A single tryptophan gives this target site its character: a broad aromatic side chain on a β-strand, the only tryptophan the binder touches. The target is a surface-adhesin E family protein from Sphingomonas, and the binder is a 68-residue minibinder. All the structures are modelled, and every verdict on binding rests on a computed interface score; nothing here is measured.

Target sequence: MLLLAASPDAVGAWAPVGVTDSRLRVFVERSSVRVSGDRRTARVRIGSPGAIAGPIVLVYQDEEVDCRARTWRLAAYDARDADDRIVRQGKSAAAALPVVEGTIGEAVLSTVCTMAAGS
Starting binder: MAERRFRISPERREKAERLRRRAAERVRRRARSPEEAERKMSEIFWGLVLLEMGNQPQAEAILRALLR

Modelled complex:
Amino acid sequence: MLLLAASPDAVGAWAPVGVTDSRLRVFVERSSVRVSGDRRTARVRIGSPGAIAGPIVLVYQDEEVDCRARTWRLAAYDARDADDRIVRQGKSAAAALPVVEGTIGEAVLSTVCTMAAGS
Amino acid sequence: MAERRFRISPERREKAERLRRRAAERVRRRARSPEEAERKMSEIFWGLVLLEMGNQPQAEAILRALLR
């Protein structure tokens, strides 16, 4: 019997949230969730089987949520090519806003707010 | 497999697309260096991602700031 090596992308590392109209698949990194009272921060992965824009196939977002007020704020992002190289990045100056009902943003907040903290 | 699919209303998408096109044209016309153009095009890209995430007000705010 051959020993099988564990995959570095173990099932369950990324909590699936859903897919957008443009076929972007959205996940929350389970290990990234940090809790401070009603506020949480989390890393969100957005990927596409094809290019999102130019060489970009992957976007990571650092999100801050308030689970009581149900507000969401994007703090930072990076966008990466197929070789996992960052080709764009930035910080968002936008203020926290309520999630919009029925959107994937609301689903991300719900996913982040129902997770066990930082295991 | 049933995946949750998320849509933006056609009206909201069209509005954001008009803003995106206007912002991109402004950046192309007004940028004073390749470096400035790239920074501002990165902001436009960010607006598109926020739109797909359903954060229409944030997407619009970023795109409108580029129209000043």

In the starting model, binder Leu50 and Asn55 pack on that tryptophan, target Trp72. Nearby, binder Phe45 sits among target Ile52, Ile56, Val59, Tyr77 and Ala79. At the other end, the binder's first loop runs along target Val19 and Asp21, with Phe6 packed against Gly18, Thr103, Ile104 and Ala107. Each mutant below is compared with the parent sequence, meaning the best design so far.

What happens when Glu38 becomes Ala and Met41 becomes Leu, both in helix 2?

Prediction: Glu38 to Ala with Met41 to Leu leaves predicted binding about level, and the parent sequence stays. Glu38 forms a salt bridge with target Arg88, which Ala cannot do. Met41 only grazes Arg88, and Leu41 holds nothing steadily. That salt bridge may contribute little here.

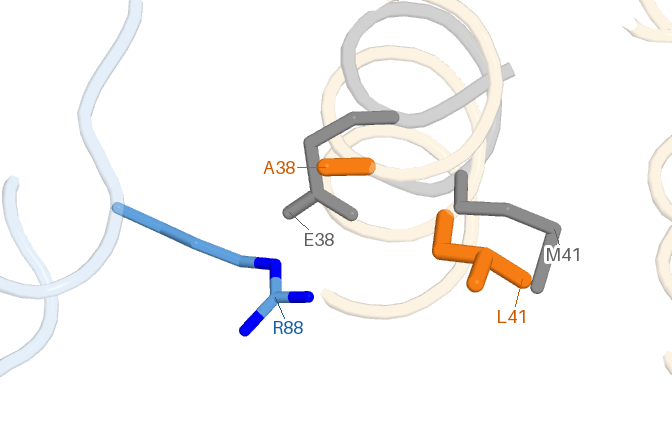
Glu38 to Ala and Met41 to Leu near target Arg88, with the old side chains gray, the new ones orange and the target blue. Throughout, dashed lines are the polar contacts of just the one model drawn; the discussion ignores those that don't recur across predictions.

What if Phe6 in the first loop becomes Glu, and Glu52 in helix 2 becomes Asn?

Prediction: Phe6 to Glu with Glu52 to Asn gives a poorer predicted binder, so neither is kept. Phe6 packs on a largely nonpolar patch and pairs backbone to backbone with target Val19 and Asp21; Glu52 hydrogen-bonds to Ser22 and packs on Leu24. The mutant's pose is too uncertain to read, but a charge probably suits Phe6's patch badly.

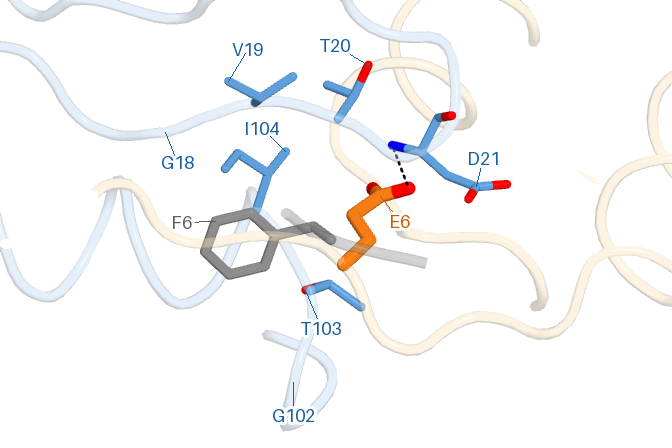
Phe6 to Glu, with target residues including Gly18, Thr103 and Ile104.

How does the parent sequence respond to Arg4 to Lys in the first loop, Ser42 to Arg in helix 2 and Gly54 to Pro in the loop after it?

Prediction: Arg4 to Lys, Ser42 to Arg and Gly54 to Pro together are predicted to impair binding, and the parent sequence stands. Arg4 pairs with target Val19 through backbone alone, Ser42 hydrogen-bonds to Tyr77, and Gly54 lies at the edge of Val100 and Thr103. No reliable mutant pose shows which change matters.

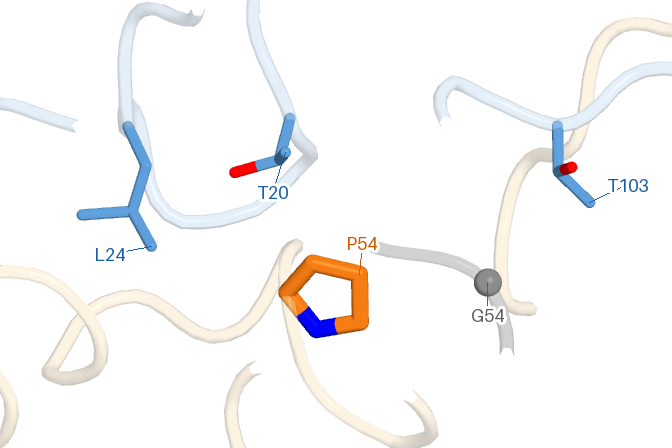
Gly54 to Pro, laid onto the earlier design's pose, near target Thr20, Leu24 and Thr103.

What do Arg12 to Lys in helix 1 and Trp46 to Glu in helix 2 do?

Prediction: Arg12 to Lys with Trp46 to Glu makes a better predicted binder, and both substitutions join the parent sequence. Position 12 has no steady contact before or after. Trp46 packs on target Gln61, Leu74 and Tyr77; Glu46 keeps Tyr77 and adds a hydrogen bond to Ser92. A polar side chain plausibly suits that serine.

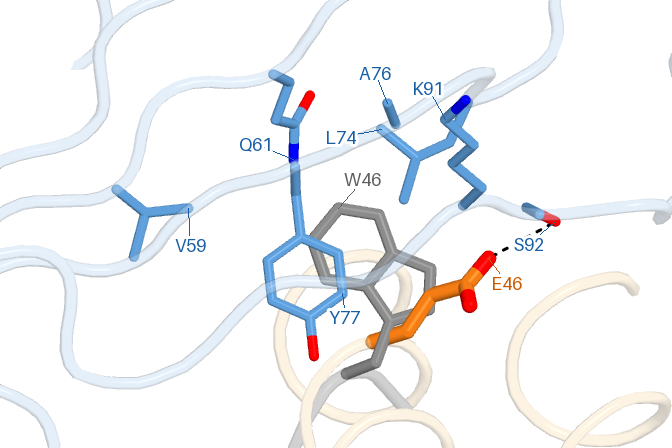
Trp46 to Glu, with target residues including Leu74, Tyr77 and Ser92.

Next, Arg5 in the first loop becomes Lys and the new Glu46 becomes Ala. What follows?

Prediction: Arg5 to Lys with Glu46 to Ala is a poorer predicted binder and is dropped. Arg5 packs on target Val19, Asp21 and Arg23 and hydrogen-bonds to the backbone of Asp21, whereas Lys5 keeps only Val19. Ala46 still packs on Tyr77 but, lacking a polar group, loses Ser92. Either loss could contribute.

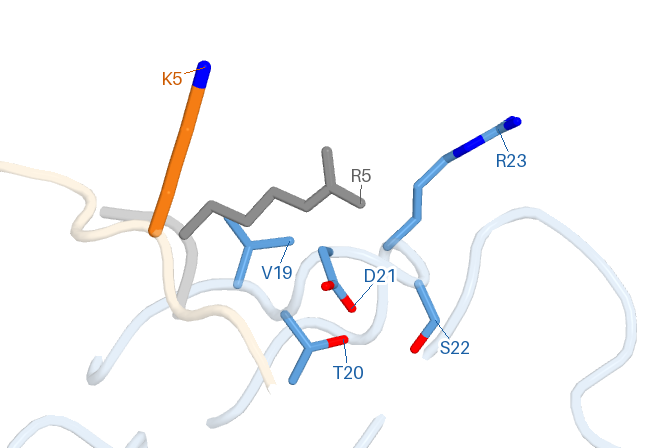
Arg5 to Lys, with target residues including Val19, Asp21 and Arg23.

Would larger nonpolar side chains serve, with Arg5 to Phe, Glu46 to Ile and, at the start of helix 3, Pro57 to Phe?

Prediction: Arg5 to Phe, Glu46 to Ile and Pro57 to Phe are together predicted to impair binding, leaving the parent sequence in place. Phe5 keeps target Val19 and Asp21, Ile46 packs on Tyr77, Ala79 and Arg88, and Phe57 gains Ala94. Yet the hydrogen bonds from positions 5 and 46 vanish, a likely cost of nonpolar side chains, and the whole pose shifts.

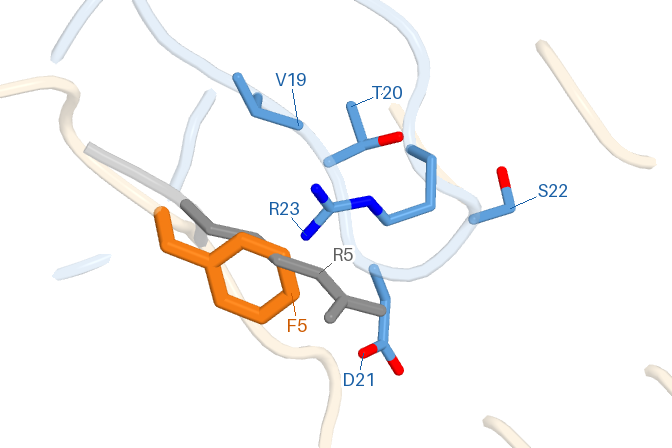
Arg5 to Phe, with target residues including Val19, Asp21 and Arg23.

What if Met41 in helix 2 becomes Asp and Gln58 in helix 3 becomes Met?

Prediction: Met41 to Asp with Gln58 to Met gives a much poorer predicted binder, so the parent sequence continues. Locally little moves: position 41 still skims target Arg88 and position 58 still packs on Leu97. Some packing by Ile8 and Arg13 on Asp21 disappears, but the contacts don't account for so large a drop.

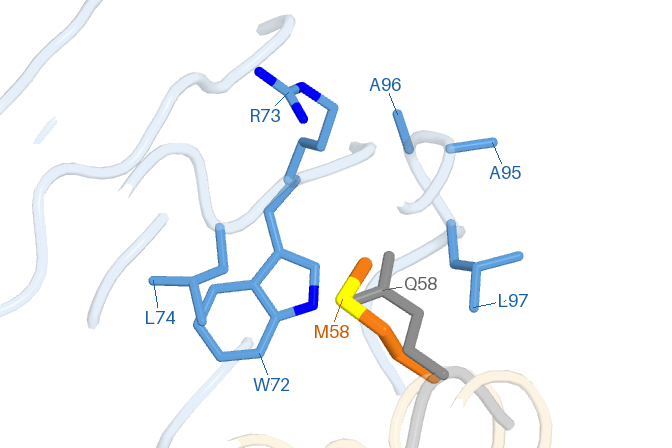
Gln58 to Met, with target residues including Trp72, Arg73 and Leu97.

And if two helix 3 residues turn acidic, Gln58 to Glu and Ile62 to Glu?

Prediction: Gln58 to Glu with Ile62 to Glu is predicted to improve binding, and both enter the parent sequence. Glu58 packs on target Leu97 as Gln58 does, and position 62 touches nothing steadily in either version. Elsewhere Phe6 gains Gly18 and Val49 gains Leu74, while Arg5 loses its contacts with Asp21. The direct contacts leave the gain unexplained.

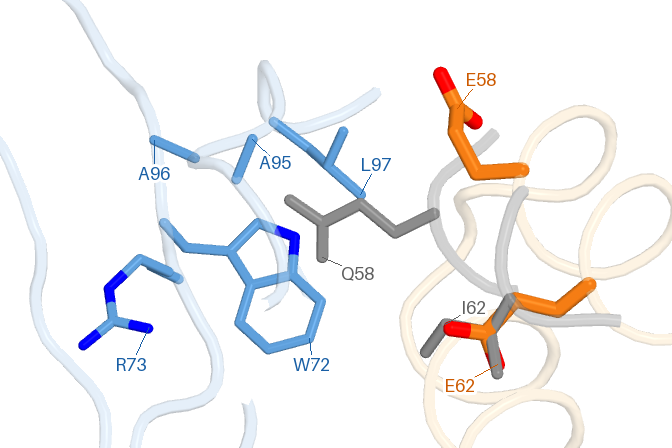
Gln58 to Glu and Ile62 to Glu, with target residues including Trp72, Arg73 and Leu97.

Now Leu48 in helix 2 becomes Tyr, and Asn55 in the following loop becomes Thr. What is the effect?

Prediction: Leu48 to Tyr with Asn55 to Thr makes a much poorer predicted binder, and the parent sequence is unchanged. Tyr48 packs on target Ile52, which Leu48 only brushes. Asn55 hydrogen-bonds to Trp72 and to the backbone of Pro98; Thr55 packs on Trp72 and Leu97 but makes neither bond. Losing those bonds may hurt, though Tyr48 could share the blame.

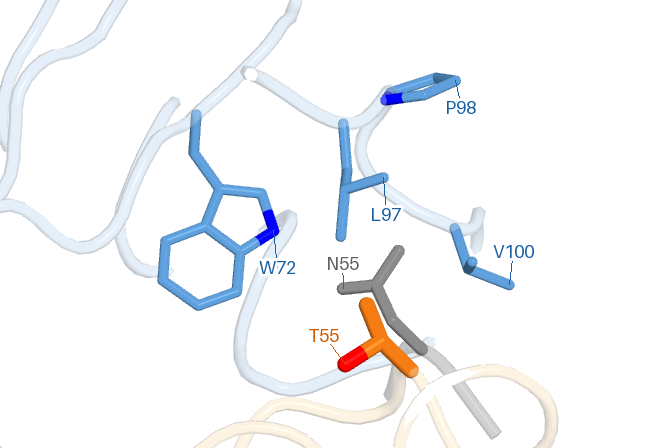
Asn55 to Thr, with target Trp72, Leu97, Pro98 and Val100.

What if Phe6 becomes Leu while Arg22 in helix 1 becomes Glu?

Prediction: Phe6 to Leu with Arg22 to Glu is predicted to impair binding greatly, and neither is kept. Phe6 packs on target Gly18, Gly102, Thr103, Ile104 and Ala107 and pairs with the backbone of Val19 and Asp21. Leu6, smaller and not aromatic, holds only Thr103. Position 22 has no steady contact either way.

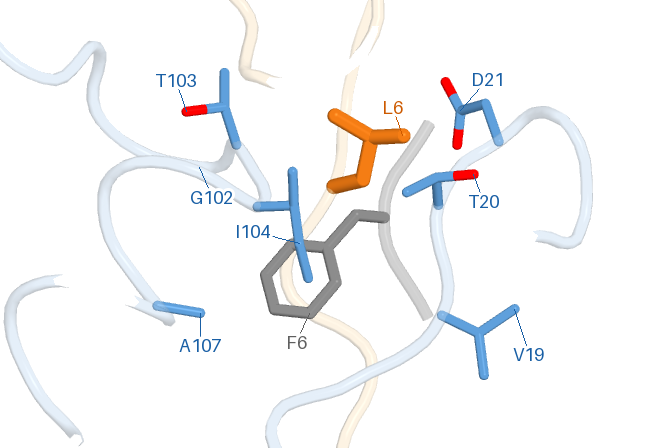
Phe6 to Leu, with target residues including Val19, Thr103 and Ile104.

Does Phe6 to Leu behave the same beside Arg5 to Glu and Leu48 to Met?

Prediction: Arg5 to Glu, Phe6 to Leu and Leu48 to Met together come out about level in predicted binding, so the parent sequence remains. This is puzzling: all three positions end without a steady target contact. Glu46 gains a hydrogen bond to target Tyr77 and Glu52 one to Thr20, but whether these compensate is unclear.

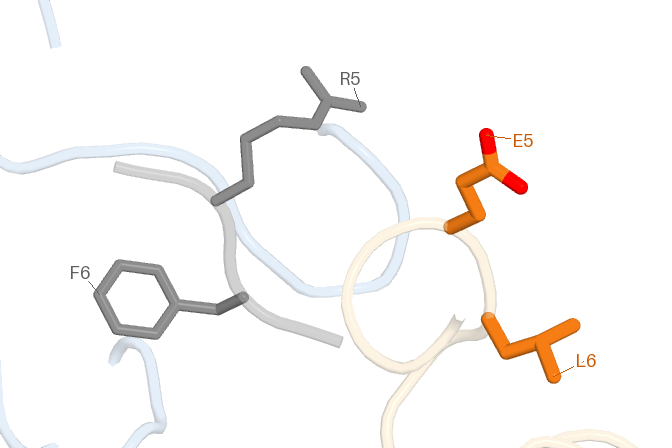
Phe6 to Leu and Arg5 to Glu, with the old binder laid onto the new pose.

How does the mutant with Arg5 to Leu and, late in helix 2, Met53 to Val compare?

Prediction: Arg5 to Leu with Met53 to Val is a much poorer predicted binder and is set aside. Arg5 packs on target Val19. Met53 packs on Trp72 and Val108, and its backbone bonds to Thr103 and Gly105. The mutant has no dependable pose, but the shorter Val probably covers less of Trp72.

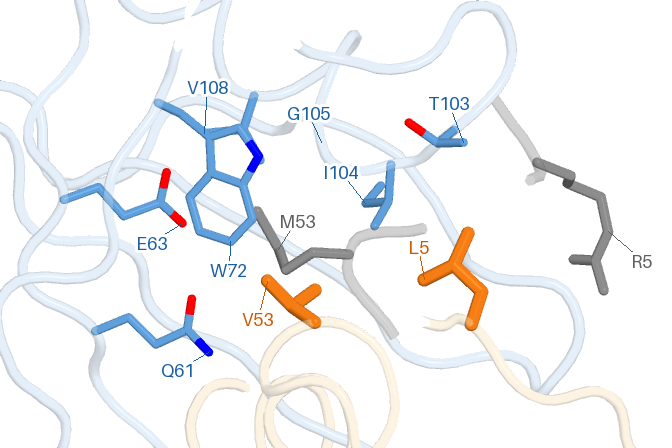
Met53 to Val and Arg5 to Leu, with target residues including Trp72, Gly105 and Val108.

What about Phe6 to Leu with Val49 to Ile in helix 2 and Gln56 to Pro in helix 3?

Prediction: Phe6 to Leu, Val49 to Ile and Gln56 to Pro together are predicted to weaken binding greatly, and the parent sequence holds. Ile49 keeps target Leu74 and adds Tyr77, while position 56 touches nothing steadily. Leu6 packs only on Thr20 and Asp21, and the loop also loses the pairing of Arg4 with Val19. The loop is the likelier weak point.

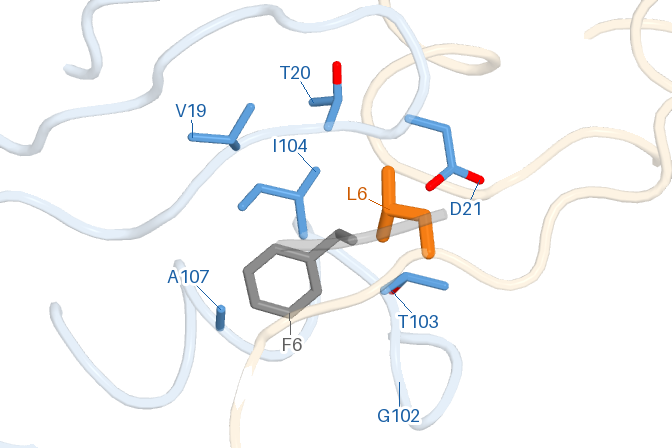
Phe6 to Leu, with target residues including Thr20, Asp21 and Thr103.

In helix 2, what do Glu38 to Ile and Glu52 to Asp do?

Prediction: Glu38 to Ile with Glu52 to Asp yields a much poorer predicted binder, so both are discarded. Glu38 has its salt bridge with target Arg88; Glu52 bonds to Ser22 and packs on Leu24. Asp keeps the charge but is shorter, so it may reach less well. The mutant's pose is too unsure to confirm this.

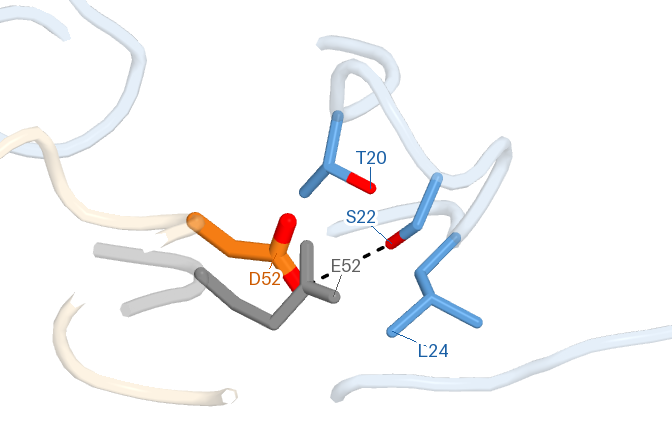
Glu52 to Asp, with target Thr20, Ser22 and Leu24.

What if Arg4 becomes Glu, Arg5 becomes His and Glu46 becomes Val?

Prediction: Arg4 to Glu, Arg5 to His and Glu46 to Val make a far poorer predicted binder, and the parent sequence stays. Glu4 keeps the backbone pairing with target Val19, but His5 merely skims that residue. Val46 packs on Tyr77 and Arg88 and, being nonpolar, gives up the bond to Ser92. The pose shifts as well, so no single cause stands out.

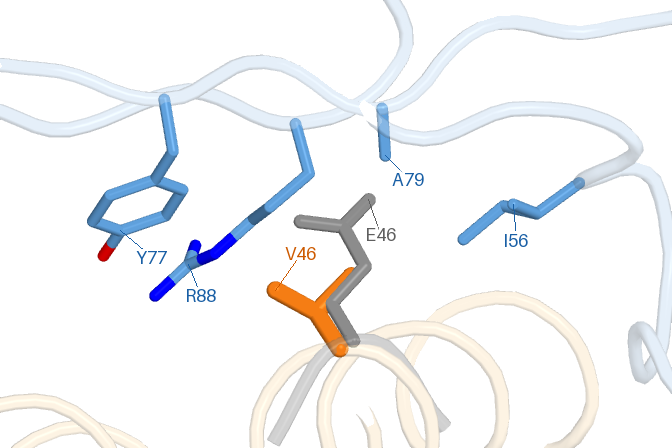
Glu46 to Val, with the old binder laid onto the new pose, near target Ile56, Tyr77, Ala79 and Arg88.

Val49 to Ile and Gln56 to Pro return, now with Glu43 to Leu in helix 2 and Phe6 untouched. What results?

Prediction: Glu43 to Leu, Val49 to Ile and Gln56 to Pro together give a better predicted binder, and all three join the parent sequence. Ile49, slightly larger than Val, packs on target Tyr77 as well as Leu74. Ser42 gains side-chain bonds to Tyr77 and the backbone of Gln89. Positions 43 and 56 have no steady contact, so their share is unknown.

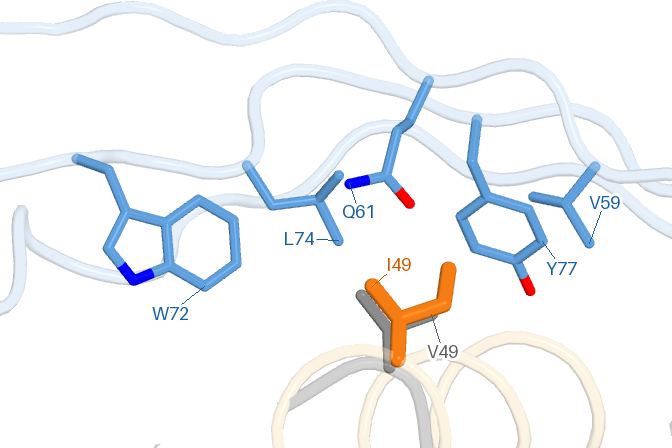
Val49 to Ile, with target residues including Trp72, Leu74 and Tyr77.

What if Arg20 in helix 1 becomes Tyr, Ile49 becomes Tyr and Asn55 becomes Leu?

Prediction: Arg20 to Tyr, Ile49 to Tyr and Asn55 to Leu are together predicted to impair binding severely, and none is kept. Arg20 scarcely meets target Ala53, Ile49 packs on Leu74 and Tyr77, and Asn55 bonds to Trp72 and the backbone of Pro98. Leu55 cannot make those side-chain bonds, a plausible part of the loss, although the mutant's pose is not reliable.

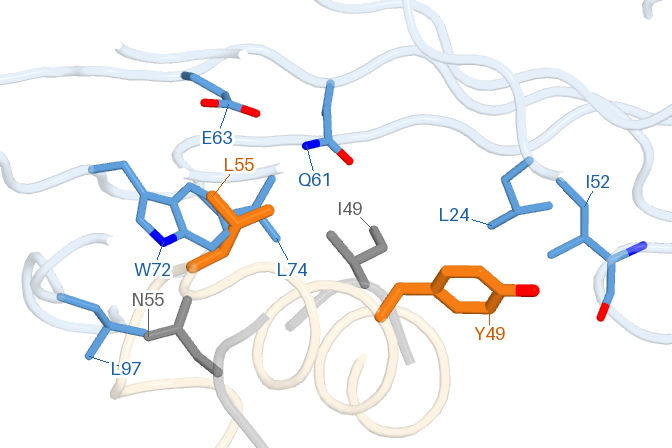
Ile49 to Tyr and Asn55 to Leu, laid onto the earlier design's pose, with target residues including Trp72, Leu74 and Leu97.

Finally, what happens with Phe6 to Trp, Met41 to Gln and Ser42 to Asp?

Prediction: Phe6 to Trp, Met41 to Gln and Ser42 to Asp form a poorer predicted binder, so the parent sequence stands. Trp6 keeps the backbone pairing and most of the packing but loses target Gly18. Gln41 packs on Arg88. Asp42 gains a salt bridge with Arg88 but drops its side-chain bonds to Tyr77 and Gln89. That trade may be unfavorable.

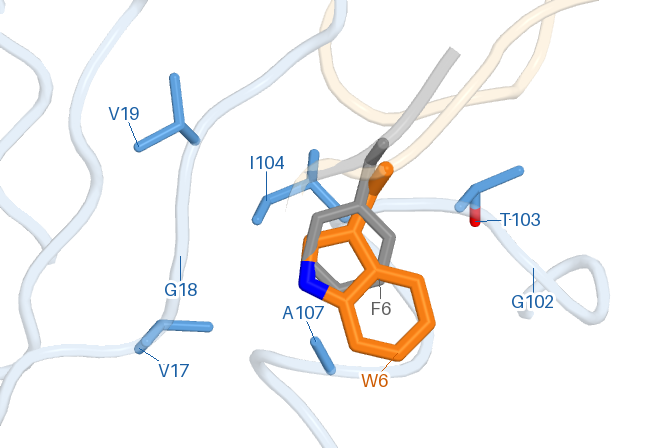
Phe6 to Trp, with target residues including Gly18, Thr103 and Ile104.

The best design is therefore the parent sequence that carries Arg12 to Lys, Trp46 to Glu, Gln58 to Glu, Ile62 to Glu, Glu43 to Leu, Val49 to Ile and Gln56 to Pro. It is a far better predicted binder than the starting design.

Final binder: MAERRFRISPEKREKAERLRRRAAERVRRRARSPEEAERKMSLIFEGLILLEMGNPPEAEAELRALLR

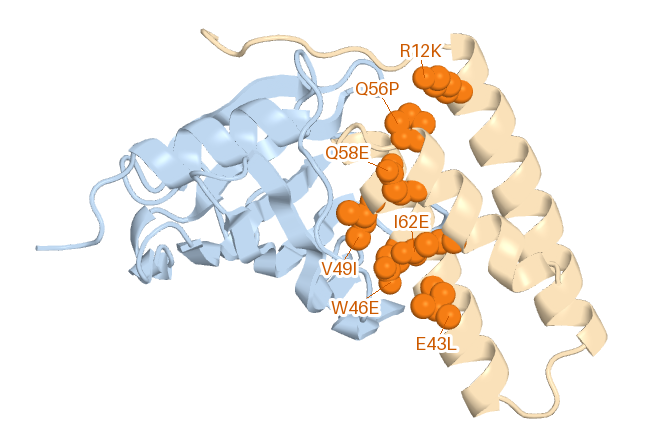
The whole final complex, target pale blue and binder pale orange, with the side chains that differ from the start as orange spheres.

What does this target want from a binder? In the first loop, the predictions favor keeping Phe6, an aromatic side chain for the patch around Thr103, Ile104 and Ala107. Glu and Trp rank lower there, and Leu ranks far lower twice but level once, always alongside other substitutions. Position 5 is less clear: Lys, Phe, Leu and His all appear in poorer mutants, yet Glu appears in one that breaks even.

In helix 2, the predictions favor a small polar Ser42 near Tyr77 and Gln89, and Glu46 near Ser92; Ala, Ile and Val at 46 all accompany losses. Position 49 wants a compact nonpolar side chain against Leu74 and Tyr77. Ile fits there when Phe6 is intact, while Tyr occurs in a much poorer mutant. Glu52 and Met53 are best left alone on present evidence, and Phe45, never varied, fills the nonpolar pocket. Glu38 seems more negotiable, since Ala costs nothing visible, though Ile appears in a much poorer mutant.

Around Trp72, the predictions favor Asn55, whose polar side chain also reaches the backbone of Pro98; both Thr and Leu come with large losses. At 58, Glu looks preferable to Met beside Leu97. The main things to avoid are a charge in place of Phe6 and nonpolar side chains where Glu46 and Asn55 make hydrogen bonds. Because substitutions arrive in groups, these remain computed tendencies, not proven rules.